Designing a minibinder for archaeal prefoldin subunit beta

The target is prefoldin subunit beta from Archaea.

Target sequence: MELPANVQNQLMQFQQLQQQLQMIMYQKQQFETQLKEMEKAIEEMEKSDSEEVFKMAGGILVKRNKAEVKEELSEKIETLQLRVTTFEKQEEKMQKRYTELQESLQKVMGQGQ

Starting binder sequence: SSGAEEEEEEEEVELLAGMLPAVEDDDDVEFKKRVVRRFRKNASAMKLLVDFFTAKRDASADNPELRAGFQELLDEAKELEAAAKAQ

In silico complex, binder last:
Amino acid sequence: MELPANVQNQLMQFQQLQQQLQMIMYQKQQFETQLKEMEKAIEEMEKSDSEEVFKMAGGILVKRNKAEVKEELSEKIETLQLRVTTFEKQEEKMQKRYTELQESLQKVMGQGQ
Amino acid sequence: SSGAEEEEEEEEVELLAGMLPAVEDDDDVEFKKRVVRRFRKNASAMKLLVDFFTAKRDASADNPELRAGFQELLDEAKELEAAAKAQ
Repeated sequence: MELPANVQNQLMQFQQLQQQLQMIMYQKQQFETQLKEMEKAIEEMEKSDSEEVFKMAGGILVKRNKAEVKEELSEKIETLQLRVTTFEKQEEKMQKRYTELQESLQKVMGQGQ
Repeated sequence: SSGAEEEEEEEEVELLAGMLPAVEDDDDVEFKKRVVRRFRKNASAMKLLVDFFTAKRDASADNPELRAGFQELLDEAKELEAAAKAQ
């Protein structure tokens, strides 16, 4: 028995949403990992009495002012936090649409049985 | 400005554009303020926010509280755009 065209389109949208949601969750996790690494670096800098740190640049270690590097890292952390929040909001919207399509398909597939 | 600074500013505008779907979230005023503050020194980014908040304010005719919120963000983005151009 053939499925109606609108049901076939909903099944395709459902599969596409699943893939998109997985990609967003993966991207969010990558940024969260980077955030944890940068936050750890800030924590270690705050424990140190030195006014200088070493920064890896192009395969060499460059001595830099600690306050200056800490400010650079804090700006990057702020940007990554905004990106994580952006993905969280997008994930929430897609999860809602995923749930709505799932319920719609269950009604149609249950009725067509 | 140098070519490297222009590339960084263009990258910031692209980053902001990718955030705009989330910025329209009505319930997260603090996120919107953080986004405006993060890009405050980039005149092109502020221009993008001016255009975005203008459209959202105009689309919020039936919700006075929402319209006022977008107006406040719009006014701030216009001031920051002017300040960034003056640098």

All structures and binding effects described here are computer predictions, not measurements.

Design 1. The starting binder, our first reference, gets arginine in place of Ala22, a first-helix residue that rests against the target's Thr86 and Lys89. In silico, affinity declines relative to the reference. The variant cannot be placed on the target with confidence, but a long, positive side chain plausibly fits poorly beside Lys89. Alanine stays.

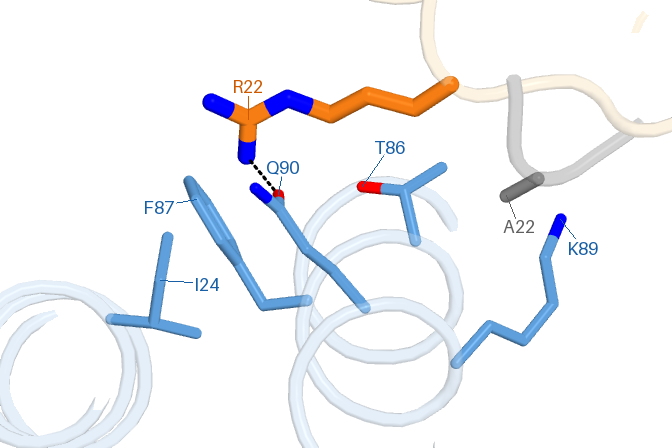
Arginine in place of binder Ala22 near Thr86, Lys89 and Gln90, with the old side chain gray, the new one orange and the target's residues blue. These views use one predicted model apiece and draw its polar contacts as dashes; the description keeps to bonds found in a majority of the models.

Design 2. Histidine goes in place of Arg38, which reaches from the binder's second helix to hydrogen bond with the target's Thr79 and lean on Leu82. After this change, the binder is expected to lose affinity. No reliable bound arrangement emerges, though histidine probably lacks the reach to do both jobs. Arginine is retained.

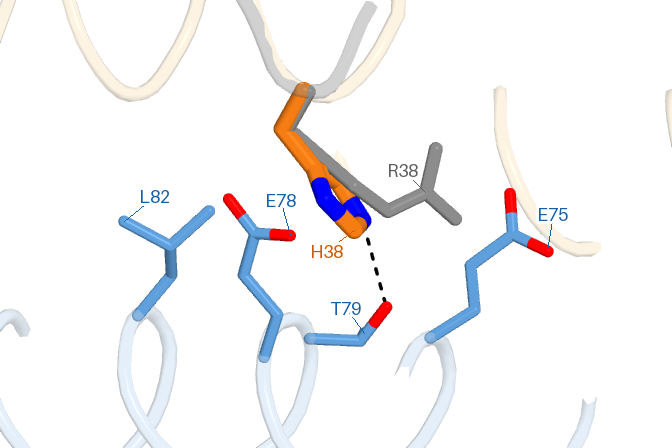
Histidine in place of binder Arg38, with the target's Glu75, Glu78, Thr79 and Leu82.

Design 3. The binder takes glycine in place of Leu15, glutamine in place of Glu24 and lysine in place of Arg34. Leu15 lies against the target's Arg83, loop residue Glu24 has no lasting contact, and Arg34 touches Leu82 and hydrogen bonds to Gln81. The variant is predicted to bind far less strongly than the reference, and its position on the target is uncertain. Glycine removes a packing side chain and tends to loosen helices, but any of the changes could contribute. All are dropped.

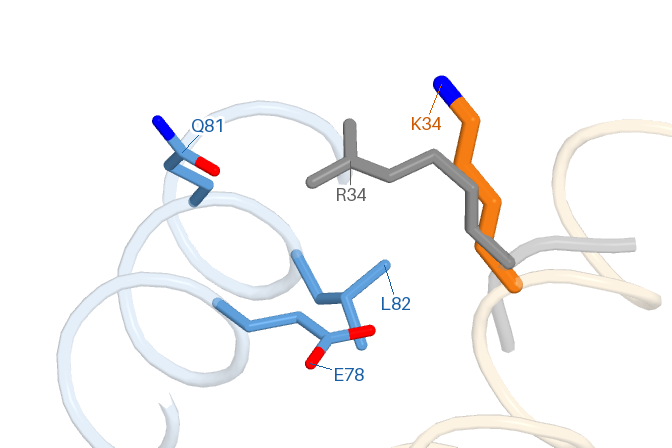
Lysine in place of binder Arg34, with the target's Glu78, Gln81 and Leu82.

Design 4. Isoleucine goes in place of Leu15, the first-helix residue lying against the target's Arg83. Computed affinity improves over the reference. Ile15 touches Thr79 as well as Arg83. Elsewhere on the binder, Met19 now meets Arg83, Val35 meets Leu82, and Arg38 hydrogen bonds to the backbone of Glu75. Branching closer to the backbone seems to let both helices sit more snugly. This becomes the reference.

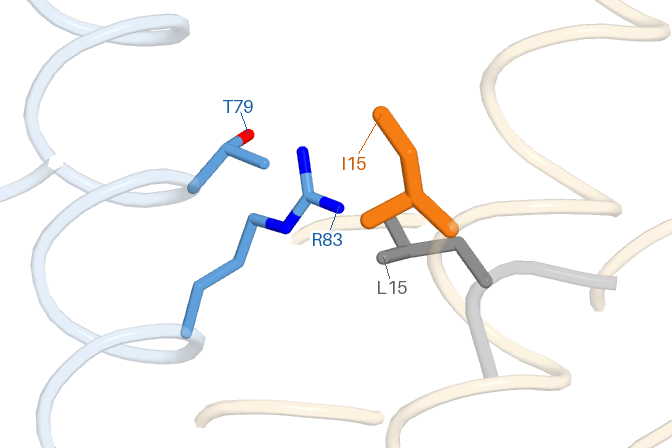
Isoleucine in place of binder Leu15, with the target's Thr79 and Arg83.

Design 5. This design has serine in place of Pro21 in the first helix, alanine in place of Glu24 in the loop, and asparagine in place of Leu80 in the fourth helix. None of these binder residues steadily touches the target in the reference. With the changes, the binder is expected to gain affinity. The new side chains make no steady contact either, but the binder's Ala22 shifts from the target's Thr86 to Gln90, and Val23 settles against Thr86. The effect looks indirect, perhaps a reshaping of the first helix's end. All three carry forward in the new reference.

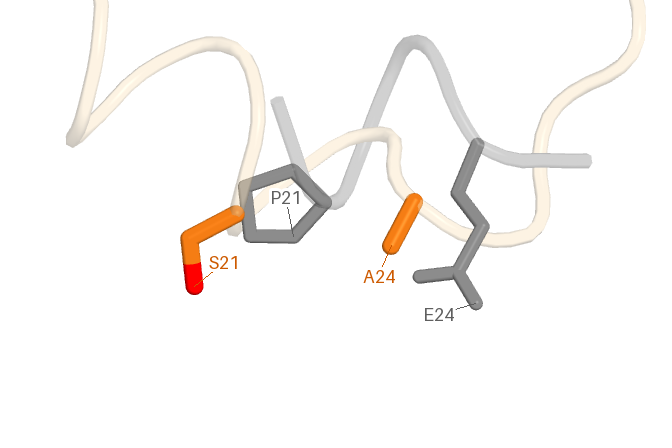
Serine in place of binder Pro21 and alanine in place of Glu24, with no target residue close enough to draw.

Design 6. The binder gets proline in place of Asp26, asparagine in place of Asp28 and valine in place of Arg34. Both loop aspartates nestle against the target's Lys89 and form salt bridges with it, while Arg34 leans on Leu82. Predicted binding is much weaker than the reference's, with no trustworthy bound structure. Removing both negative partners of Lys89 is a likely cause, although proline's rigidity and the shorter Val34 may matter too. The reference stands.

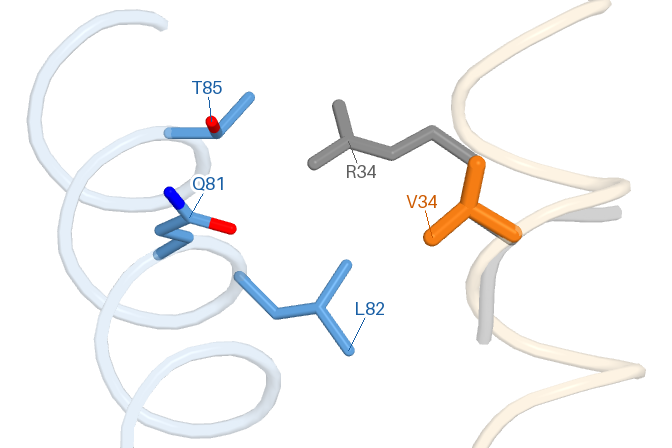
Valine in place of binder Arg34, with the target's Gln81, Leu82 and Thr85.

Design 7. Here the binder has glutamate in place of Asp26, histidine in place of Phe31 and arginine in place of Ala86. Asp26 pairs with the target's Lys89, Phe31 on the second helix covers Leu82, Thr85 and Lys89, and Ala86 on the fourth has no stable contact. In silico, affinity falls sharply. Glu26 still touches Lys89 but loses the salt bridge, and Arg86 stays out of the interface. His31 keeps the old neighbors and adds a hydrogen bond to the target's Thr86. That bond may be poor compensation for a less hydrophobic ring and a lost charge pair. Nothing is kept.

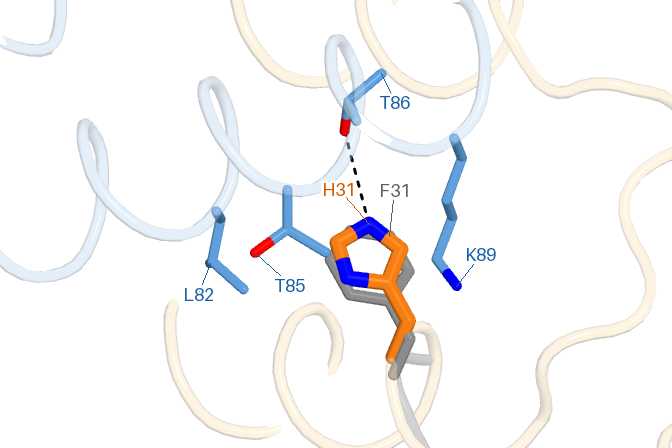
Histidine in place of binder Phe31, with the target's Leu82, Thr85, Thr86 and Lys89.

Design 8. Leucine goes in place of binder Arg38, which in this reference lies along the target's Glu75, Glu78 and Leu82 and hydrogen bonds to Thr79 and the Glu75 backbone. After the change, the model shows a large loss in affinity. Leu38 touches Glu78, Thr79 and Leu82 but cannot make either hydrogen bond, and the binder's Met19, Val23 and Val35 each lose a contact. Arginine's polar tip, well suited to this acidic patch, appears to anchor the wider interface, and it stays.

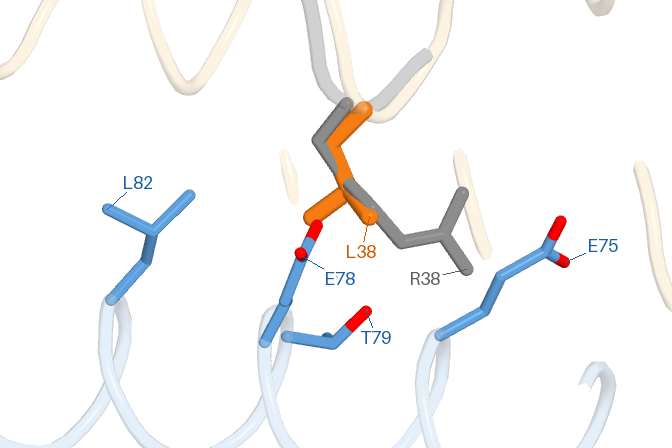
Leucine in place of binder Arg38, with the target's Glu75, Glu78, Thr79 and Leu82.

Design 9. The binder takes alanine in place of Val23, asparagine in place of Asp26 and serine in place of Asp28. Val23 sits against the target's Thr86, and the aspartates pair with Lys89. The variant is modelled to bind less strongly than the reference. Ala23 and Asn26 lose steady contact, Ser28 only grazes Lys89, and the binder's Phe31 slips off that lysine. The binder's Asp27 steps in with its own salt bridge to Lys89, which may soften the loss. The changes are discarded.

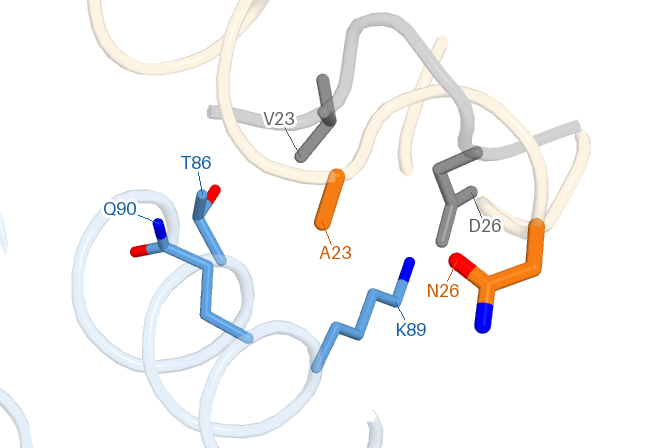
Alanine in place of binder Val23 and asparagine in place of Asp26, with the target's Thr86, Lys89 and Gln90.

Design 10. Glycine goes in place of Ser44, a residue in the binder's third helix with no lasting target contact. Computed affinity is about on par with the reference. Gly44 also stays clear of the target, which probably explains the tolerance. The reference keeps its serine.

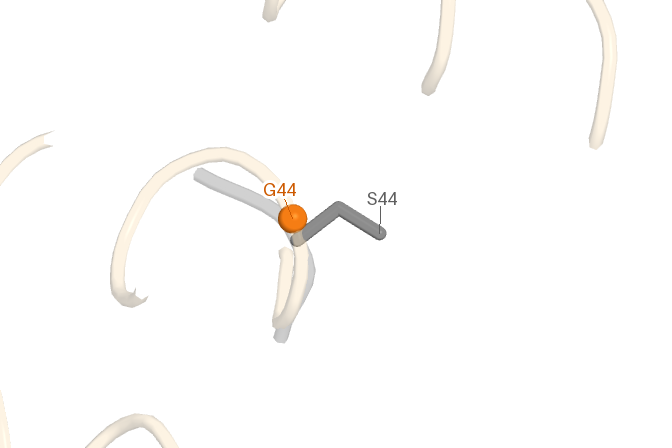
Glycine in place of binder Ser44, with no target residue near enough to show.

Design 11. Phenylalanine goes in place of Asp28, one of the binder's loop partners for the target's Lys89. After this change, a loss in affinity is expected. Phe28 finds no stable contact, the binder's Asp26 leaves Lys89 for a salt bridge with Lys93, and Phe31 also loses touch with Lys89. A short, negative side chain here seems to hold the whole cluster around that lysine together. Aspartate remains.

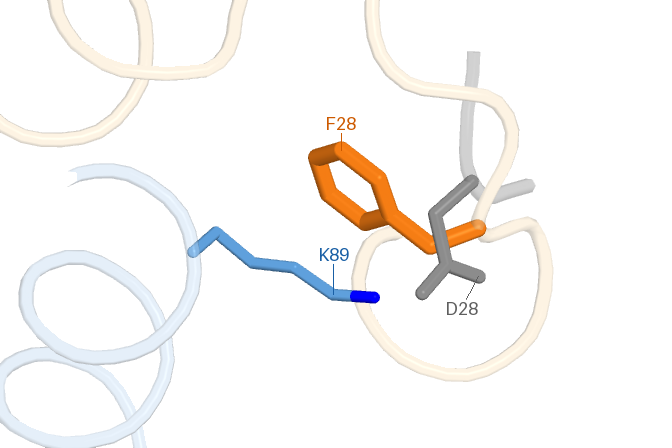
Phenylalanine in place of binder Asp28, with the target's Lys89.

Design 12. The binder gets leucine in place of Ala22, tyrosine in place of Asp26 and glutamine in place of Arg34. The old residues meet the target's Gln90, Lys89 and Leu82, respectively. The variant is predicted to bind far more weakly than the reference. Leu22 lies against Thr86 and Phe87, Tyr26 swaps the salt bridge to Lys89 for a hydrogen bond, and Gln34 only brushes Glu78 and Leu82. The lost charge pair and thinner cover over Leu82 may outweigh the new contacts. None of the changes is adopted.

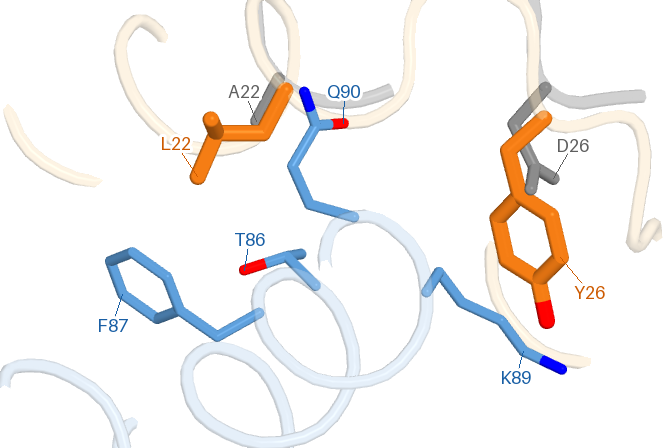
Leucine in place of binder Ala22 and tyrosine in place of Asp26, with the target's Thr86, Phe87, Lys89 and Gln90.

Design 13. This binder has glutamate in place of Gly18, leucine in place of Val23 and glycine in place of Ser44. Of the old residues, only Val23 steadily touches the target, at Thr86. In silico, affinity rises above the reference. Glu18 forms a salt bridge from the first helix to the target's Arg83, Leu23 keeps the Thr86 contact, and Gly44 makes none. Since Gly44 alone made little difference, the gain probably comes from the new charge pair, the larger leucine or both. This is the new reference, with all three changes.

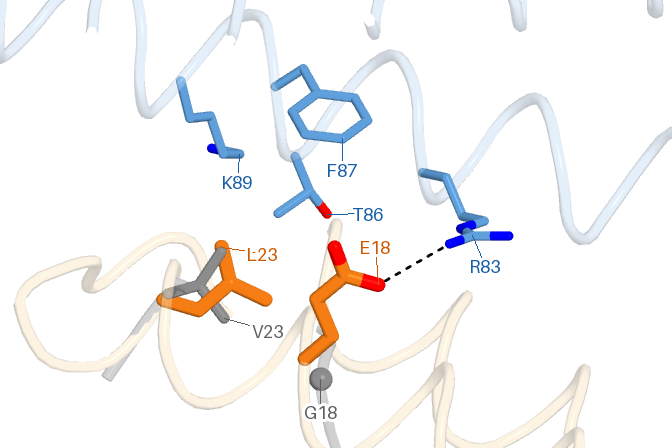
Leucine in place of binder Val23 and glutamate in place of Gly18, with the target's Arg83, Thr86, Phe87 and Lys89.

Design 14. The binder takes valine in place of Ile15, lysine in place of Asp26 and isoleucine in place of Phe31. Ile15 spans the target's Thr79 and Arg83, Asp26 pairs with Lys89, and Phe31 covers Leu82, Thr85 and Lys89. With these changes, a steep loss in affinity is predicted. Val15 no longer reaches Thr79, Ile31 misses Leu82, and Lys26 disengages, plausibly repelled by Lys89. The binder's Glu18 picks up a contact with Phe87, apparently too little to compensate. The reference is unchanged.

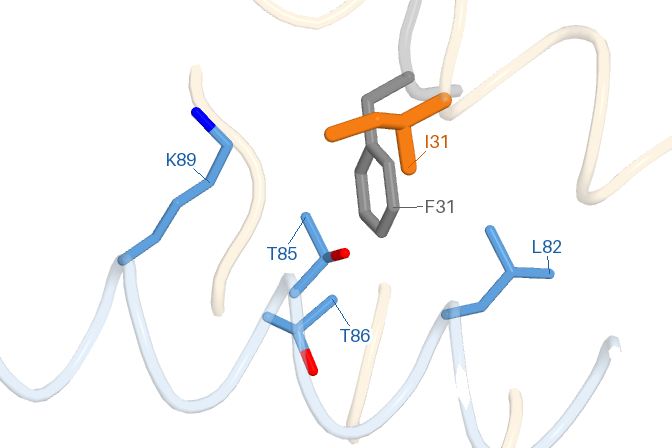
Isoleucine in place of binder Phe31, with the target's Leu82, Thr85, Thr86 and Lys89.

Design 15. Tyrosine goes in place of Arg38, the binder's hydrogen-bond donor to the target's Thr79 and Glu75 backbone. The modelled variant binds less strongly than the reference. Tyr38 rests on Glu78 and Leu82 but makes neither bond, and the binder's Ile15, Met19 and Val35 each give up a contact. Like histidine and leucine, tyrosine seems unable to match arginine's mix of reach, charge and hydrogen bonding. Arginine stays.

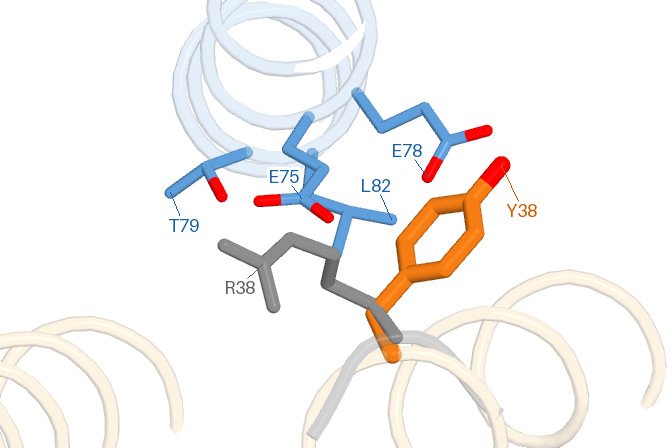
Tyrosine in place of binder Arg38, with the target's Glu75, Glu78, Thr79 and Leu82.

Design 16. The binder gets glutamate in place of Asp28, glutamine in place of Phe31 and methionine in place of Val35. Asp28 pairs with the target's Lys89, Phe31 covers Leu82, Thr85 and Lys89, and Val35 touches Leu82 from the second helix. Computed affinity drops far below the reference. Glu28 keeps its salt bridge, but the binder's Asp26 loses Lys89, while Asp27 pairs with Lys93 and Glu18 meets Phe87. Gln31 touches Thr85 and hydrogen bonds to Thr86 and the Leu82 backbone, and Met35 only skims Leu82 and Thr86. These polar bonds probably cannot replace snug hydrophobic cover over Leu82. The changes are set aside.

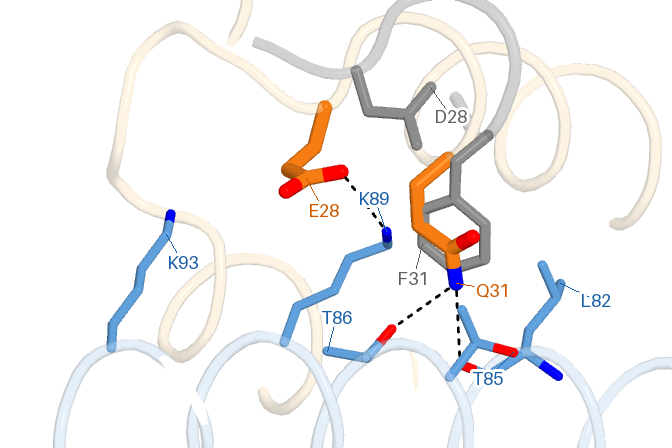
Glutamine in place of binder Phe31 and glutamate in place of Asp28, with the target's Leu82, Thr85, Thr86, Lys89 and Lys93.

The best overall is design 13, predicted to bind far better than the start, with a confidently modelled interface. It differs from the starting binder at Ile15, Glu18, Ser21, Leu23, Ala24, Gly44 and Asn80.

Final binder sequence: SSGAEEEEEEEEVEILAEMLSALADDDDVEFKKRVVRRFRKNAGAMKLLVDFFTAKRDASADNPELRAGFQELLDEAKENEAAAKAQ

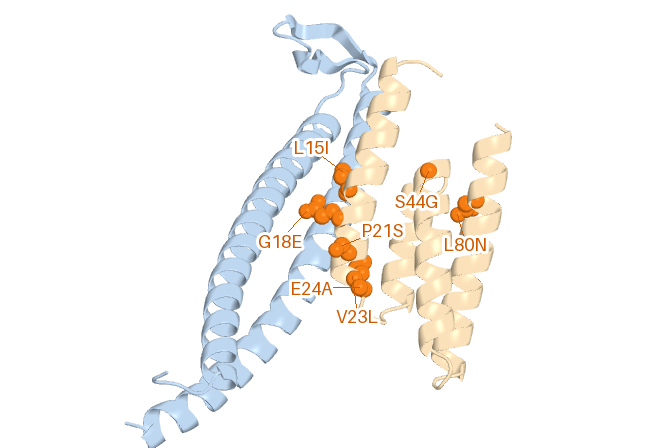
The whole final complex, with the target pale blue, the binder pale orange and the side chains that differ from the start as orange spheres.

The predictions favor a binder that covers the target's helical face from Glu75 to Gln90 with a hydrophobic middle and matching charges around it. In the middle, the binder's Met19, Phe31, Val35 and the stalk of Arg34 surround the target's Leu82. Isoleucine is preferred over leucine at binder position 15, where it spans Thr79 and Arg83. Leu23 covers Thr86, and a small Ala22 fits beside Gln90.

Around that core, the models favor arginine at binder position 38, bonded to Thr79 and the Glu75 backbone, and aspartates at 26 and 28 to hold Lys89. Glutamate at 18 complements Arg83, though its benefit is never tested alone.

The predictions argue against replacing Arg38, removing the loop's negative charges or putting arginine at 22. Designs that swap Phe31 for a smaller or more polar residue, or replace Arg34, also fare badly, but they always carry other changes, so that advice is less certain. Throughout, a new hydrogen bond appears to be a poor trade for a lost salt bridge or lost packing around Leu82.